Engineer: The target is a bacterial Stage 0 sporulation protein A homolog: MKWRERNMKKKPDKKIMLVDDSPIMLRNIKNILDRKYEVFLTTSGQQALKAIPEKEPDVVVLDYKMPDLDGKAVFEEMQKDEYMKNIPVIFLTSVSDSKTIQSILALKPAGYILKPPDKDKVLETIQEALRKK

The starting minibinder is: SDPALRGLSPEQQRRVRAMEQRYLDAARRGDPSASADFERLLKTLLAMAPRKNVYALIDRIMRALQ

Computed backbone of the complex, before any changes:
């Protein structure tokens, strides 16, 4: 009887899409988020742009440096679309790459996360992005 | 106290403030040296402070350049 009350949490109705070509990074961030959010994984910018209209995520967590279609290109394509431009984007980047950080800040995203991702910062940044939506 | 400088000695704080001001001045002028100034500022803070200080610094810079 008391098991249900202690362990029952309402499943969040918010959906987070993770976009990163690193399976290890995707798994690490998904593990942080799974208890609070419905999480969709994509491994490329092209896959993400195809999946976003289907999955209708509330927030996109987007790796900046990816092969072929990088995070800047994905963000810019999202800005061209009437629906996707309203989805908050949080970039993932390395703190050791100052040029990338400056480029990200110029895009004025909903947030950014420095690799390696810290659990509290990941959760805080997503919660802030959802609040502004 | 300043969350970007928390836990730093007074000498470290003076150094970071000077580097930040140099960056902001260059950025406001549109000076191409601003990118190198930003890189030096980030590397210096990372060498002496936890990443939460870096987050606080970047947030302040964003607001200052709006």

All structures and binding effects here are computed predictions, not measurements.

How does the binder change Phe38Met+Ile58Val+Met62Gln affect the favourability of binding?

Analyst: It is predicted to stay about the same, so the starting design remains the template. Met38 only grazes the target helix that Phe38 rested against, and the shorter Val58 loses target Ile101. Binder Leu42 picks up Ile101, which may compensate, while Gln62 still meets target Leu105.

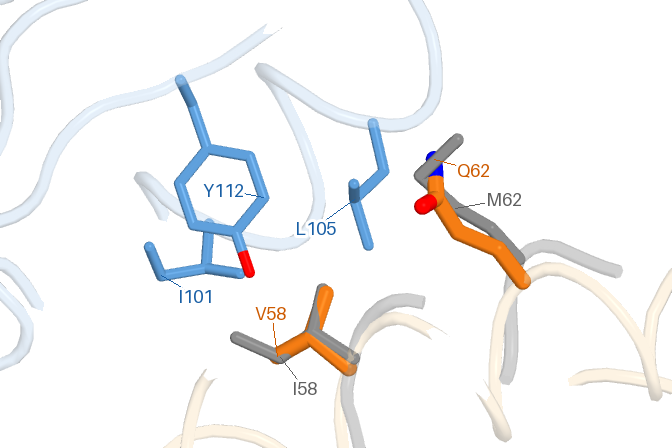
Ile58Val+Met62Gln beside target Ile101, Leu105 and Tyr112, with old side chains gray, new ones orange and target residues blue. Only one of the repeated predictions is pictured each time, with dashes for its possible hydrogen bonds; the text counts only contacts that most of the models share.

Engineer: What does Glu39Asp do to binding strength?

Analyst: Predicted strength increases, and this becomes the template. Both acids sit against target Ser98 from the binder's second helix, so the contacts don't explain the shorter one's advantage.

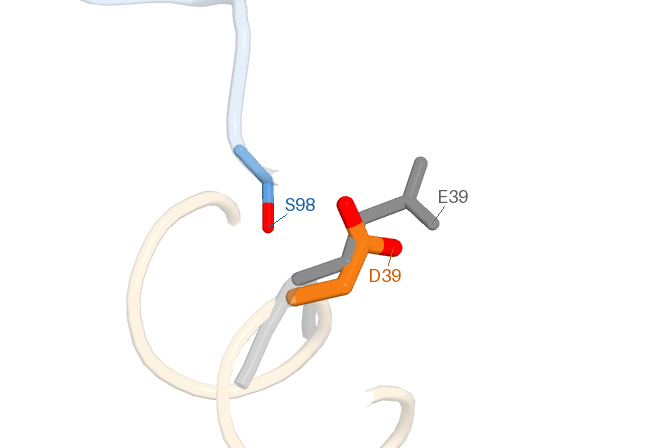
Glu39Asp beside target Ser98.

Engineer: True or false: Leu46Met+Tyr55Val+Asp59Gly binds less tightly than the template.

Analyst: True, as modelled. In the binder's third helix, Val55 loses tyrosine's hydrogen bonds to target Tyr112 and the Leu114 backbone, and Gly59 gives up its link to Tyr112. Met46 hardly reaches target Val95. The lost polar contacts are a plausible cause.

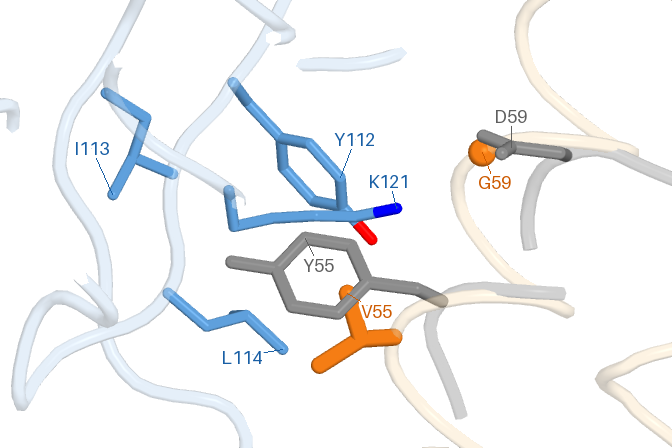
Tyr55Val+Asp59Gly beside target Tyr112, Ile113, Leu114 and Lys121.

Engineer: How does favourability respond to Asp39His+Leu46Gln+Tyr55Met?

Analyst: It drops sharply in the prediction. The old residues met target Ser98, Val95 and the strand around Leu114, respectively. Methionine lacks tyrosine's hydrogen-bonding hydroxyl, which could matter, but the design cannot be placed reliably, so its contacts are unknown.

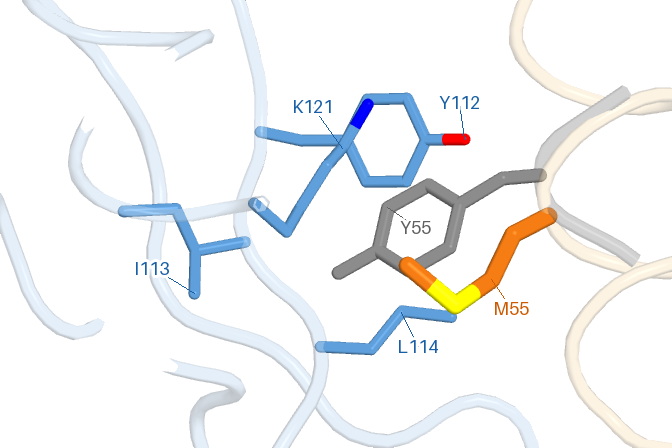
Tyr55Met beside target Tyr112, Ile113, Leu114 and Lys121.

Engineer: What is the impact of Phe38Ile+Arg51Ser+Tyr55Phe on binding strength?

Analyst: Computed strength decreases greatly, and no dependable complex emerges. Binder Arg51 and Tyr55 donated hydrogen bonds to the target backbone around Leu114. Serine is probably too short for that, and phenylalanine's ring has no donor. Ile38 also removes the ring that lay on target Ile101 and Gln102.

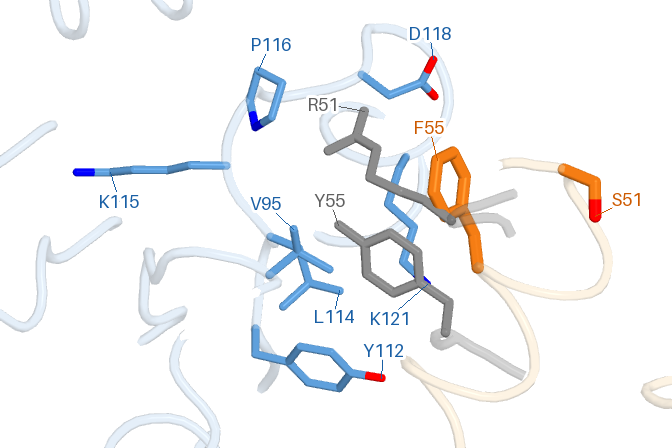
Tyr55Phe+Arg51Ser overlaid on the template's pose, near target Val95, Tyr112, Leu114, Pro116 and Lys121.

Engineer: True or false: Leu46Ile+Arg51Leu+Tyr55His loosens binding.

Analyst: True, it is predicted to bind far less tightly. Its placement is uncertain, but leucine's side chain cannot replace Arg51's hydrogen bonds to the backbone of target Leu114 and Pro116. Edits to binder Leu46, beside target Val95, and Tyr55 may contribute too.

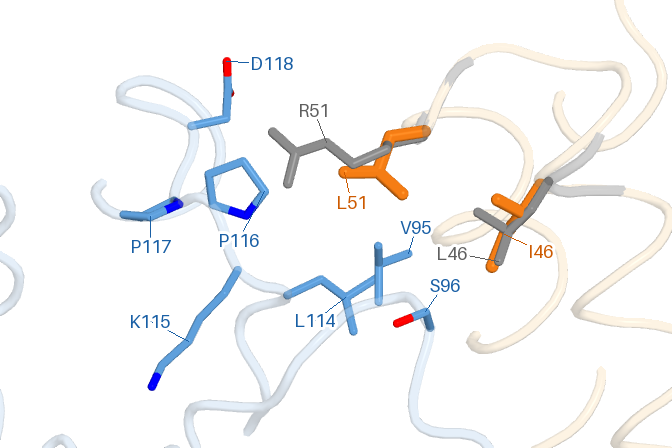
Arg51Leu+Leu46Ile overlaid on the template's pose, near target Val95, Leu114, Lys115 and Pro116.

Engineer: How is favourability affected by Leu42Phe+Val54Met+Tyr55Gln?

Analyst: It goes up in the prediction, making this the template. Leu42 rested only on target Ser98, whereas Phe42 also covers Val95, Asp97 and Ile101. Met54 settles against target Leu114, which valine merely brushed. Gln55 hydrogen-bonds to the backbone of target Tyr112 and Leu114; an amide, both donor and acceptor, plausibly suits an exposed strand edge. Binder Asp59 trades target Tyr112 for a salt bridge with Lys121. No single edit can take the credit.

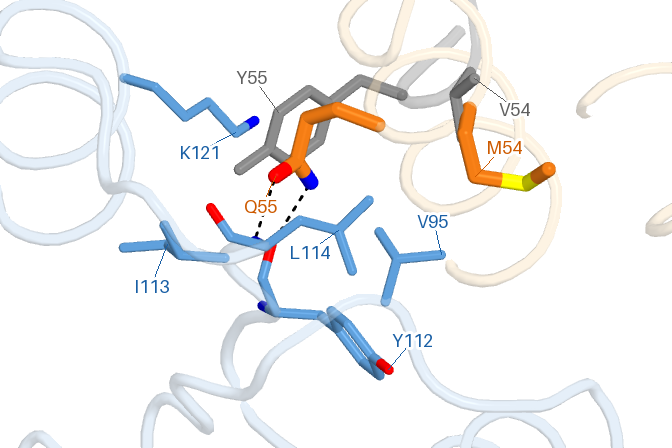
Tyr55Gln+Val54Met beside target Val95, Tyr112, Ile113, Leu114 and Lys121.

Engineer: What does Ala4Pro+Ala27Lys+Ala49Gly do to binding strength?

Analyst: Modelled strength increases, and the template takes these edits. None of these positions steadily touches the target before or after, though binder Met62 gains target Tyr112. Pro4 and Gly49 lie in loops and Lys27 in the first helix, so the effect may come indirectly through the binder's fold.

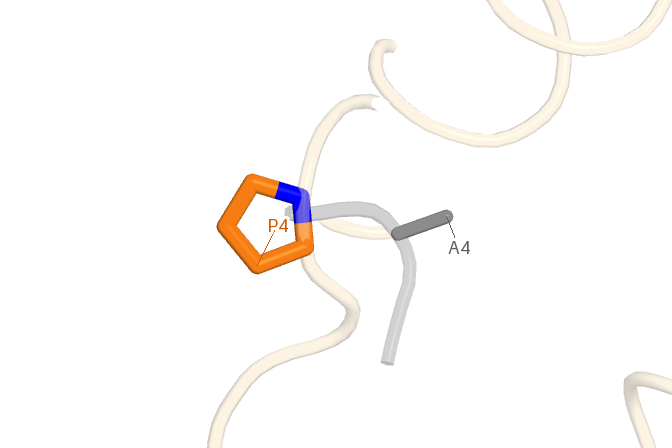
Ala4Pro, with no target residue close enough to draw.

Engineer: True or false: Ser35Met+Asp39Glu+Gln66Tyr binds less tightly than the template.

Analyst: True, by prediction. Met35 keeps a backbone hydrogen bond to target Gln102 but loses the one from serine's hydroxyl. Glu39, still on target Ser98, reverses an earlier favourable edit. The terminal Tyr66 newly reaches target Lys108 and the Leu105 backbone, apparently without making up the difference.

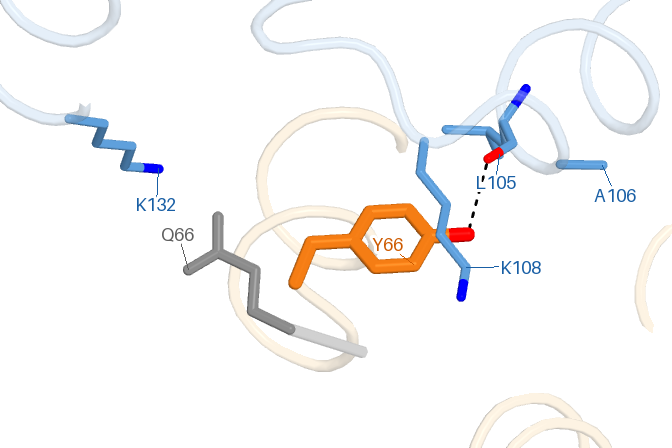
Gln66Tyr beside target Leu105, Ala106, Lys108 and Lys132.

Engineer: How does Phe42Leu+Arg51Ile+Ile61Phe affect favourability?

Analyst: Predicted favourability falls steeply, with no trustworthy binding geometry. Leu42 removes the ring covering target Asp97, Ser98 and Ile101, a possible cause. Binder Arg51 and Ile61 only skim the target in this template, so their contacts explain little.

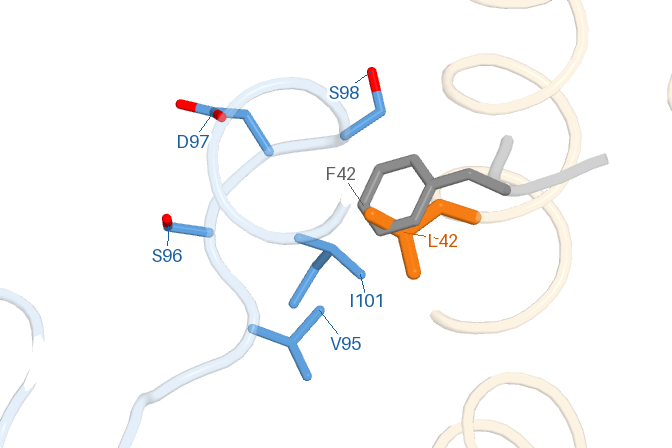
Phe42Leu beside target Val95, Ser96, Asp97, Ser98 and Ile101.

Engineer: Identify the impact of Asp37Gln+Phe42Leu+Gln55His on binding strength.

Analyst: Expected strength decreases greatly. Leu42 keeps target Ser98 but loses Asp97 and Ile101. His55 lies against the target strand without glutamine's hydrogen bonds to its backbone. Binder position 37 makes no lasting contact either way, so the other edits are likelier causes.

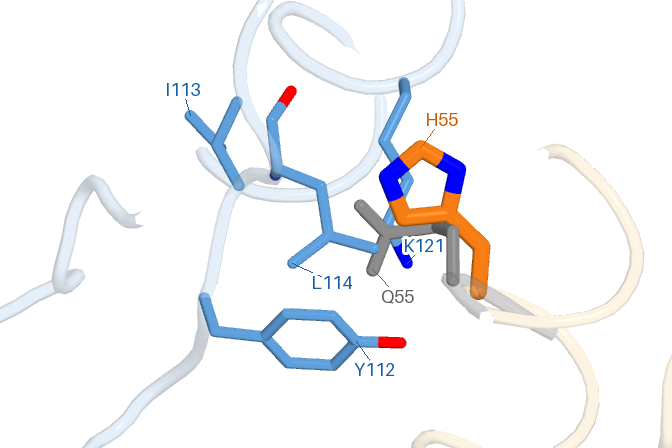
Gln55His beside target Tyr112, Ile113, Leu114 and Lys121.

Engineer: True or false: Gln55Asn+Ile58Leu+Ile61Val weakens binding.

Analyst: True, and the predicted loss is large. Asn55 still touches target Leu114, but the hydrogen bonds to the strand and the Lys121 contact disappear. Leu58 and Val61 keep their predecessors' partners, suggesting that the shorter amide's reach is the problem.

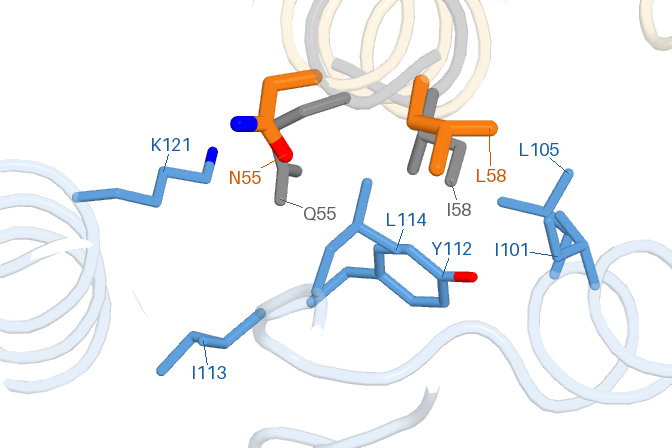
Ile58Leu+Gln55Asn beside target Ile101, Leu105, Tyr112, Leu114 and Lys121.

Engineer: What happens to favourability with Asp39Ser+Arg51Lys+Ile58Phe?

Analyst: It goes far down in the model, although Ser39 gains a hydrogen bond to target Ser98. Lys51 is as peripheral as arginine was. Phe58 keeps target Ile101 and Tyr112, but both it and binder Met54 lose target Leu114, perhaps because the ring is too bulky there.

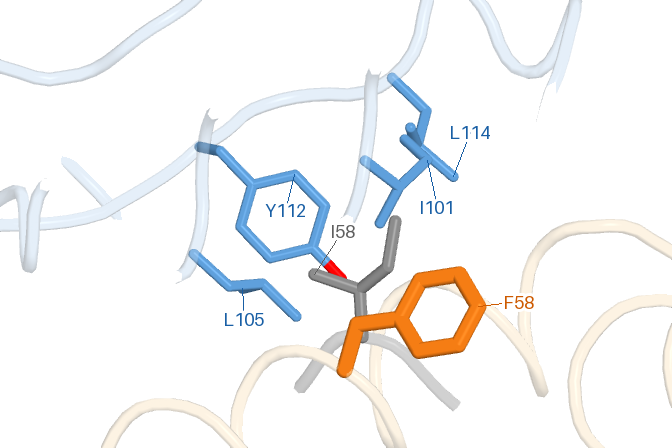
Ile58Phe beside target Ile101, Leu105, Tyr112 and Leu114.

Engineer: How does Phe38Trp alone change binding strength?

Analyst: Predicted strength decreases sharply. Trp38 keeps phenylalanine's partners, adding target Leu105 and a hydrogen bond to the Ser98 backbone. However, binder Ser35 loses its backbone bond to target Gln102, and binder Asp39 leaves target Ser98. The larger ring may gain contacts by displacing its neighbours.

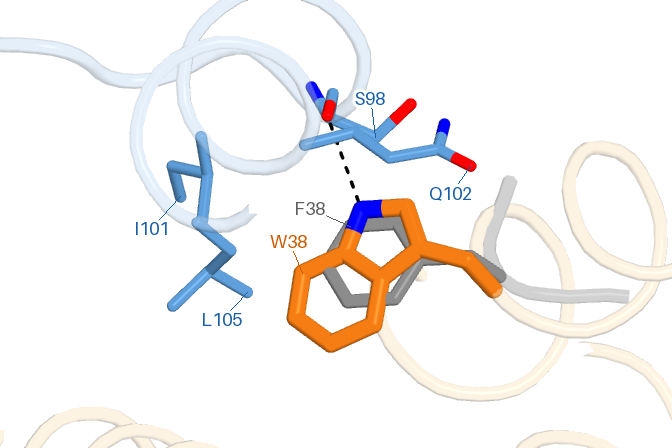
Phe38Trp beside target Ser98, Ile101, Gln102 and Leu105.

Engineer: True or false: Phe38Asn+Phe42Lys+Gln55Leu binds less tightly than the template.

Analyst: True, far less tightly by prediction, and its position on the target is unresolved. Polar side chains replace the rings around target Ile101, while a hydrocarbon replaces the amide bonded to the strand, probably mismatching both surfaces.

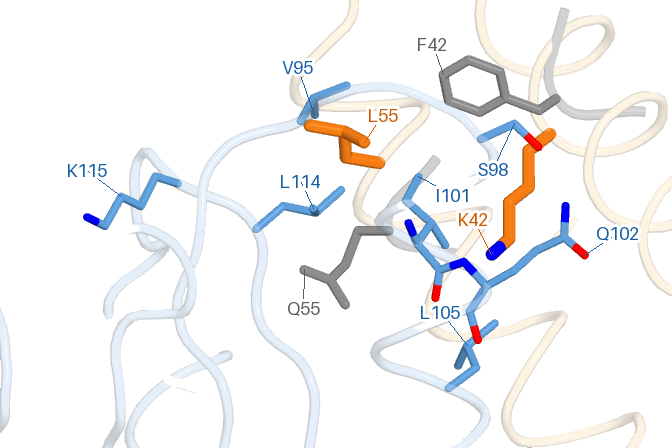
Gln55Leu+Phe42Lys overlaid on the template's pose, near target Val95, Ser98, Ile101 and Leu114.

Engineer: How is favourability affected by Met54His+Asp59Ser+Met62Ile?

Analyst: Computed favourability goes down. His54 shifts from target Leu114 to Ser96, Ser59 loses the salt bridge to target Lys121, and Ile62 keeps methionine's partners. Binder Gln55 also loses its bond to the target Tyr112 backbone. A new salt bridge from binder Arg63 to target Glu128 seems insufficient to compensate.

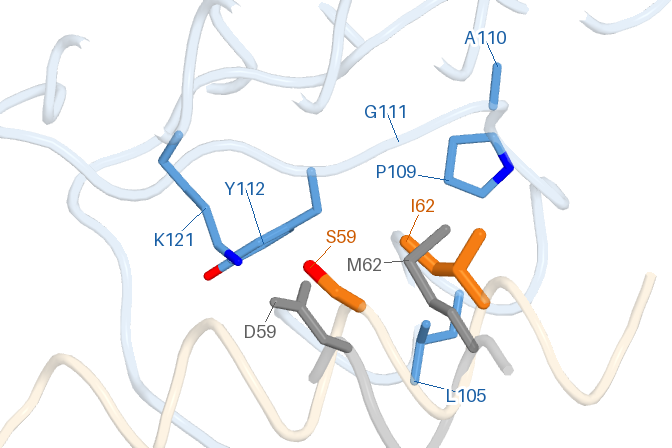
Met62Ile+Asp59Ser beside target Leu105, Pro109, Gly111, Tyr112 and Lys121.

Engineer: Which design is best overall?

Analyst: The template carrying Ala4Pro+Ala27Lys+Glu39Asp+Leu42Phe+Ala49Gly+Val54Met+Tyr55Gln, which is predicted to bind far better than the start, with a confidently modelled interface: SDPPLRGLSPEQQRRVRAMEQRYLDAKRRGDPSASADFDRLFKTLLAMGPRKNMQALIDRIMRALQ

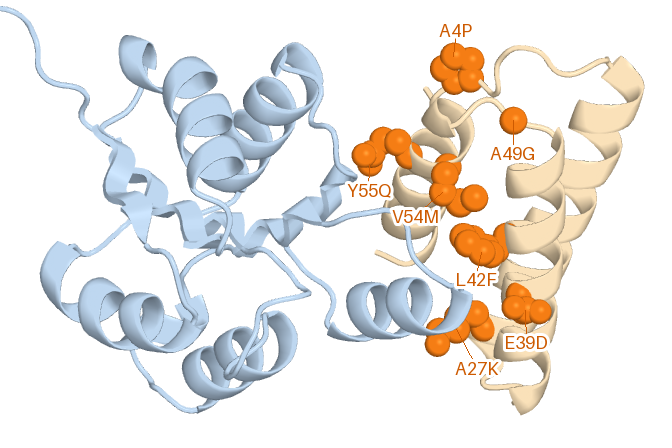
The final complex, with the target pale blue, the binder pale orange and side chains that differ from the start as orange spheres.

Engineer: What does this target want from a binder?

Analyst: Against the target helix around Ser98, Ile101 and Gln102, the predictions favour phenylalanines at binder positions 38 and 42, a hydrogen-bonding Ser35, and aspartate over glutamate at 39. Along the target's Tyr112 to Leu114 strand, they favour binder Gln55, whose amide reaches the backbone, with hydrophobic Met54, Ile58 and Met62 nearby. Binder Asp59 supplies a negative charge opposite target Lys121.

They disfavour tryptophan at 38. Designs that shrink Phe42, replace Gln55 or Arg51, put a ring at 58 or remove the acid at 59 also fare worse, though those edits always come with others, so their individual costs are inferred.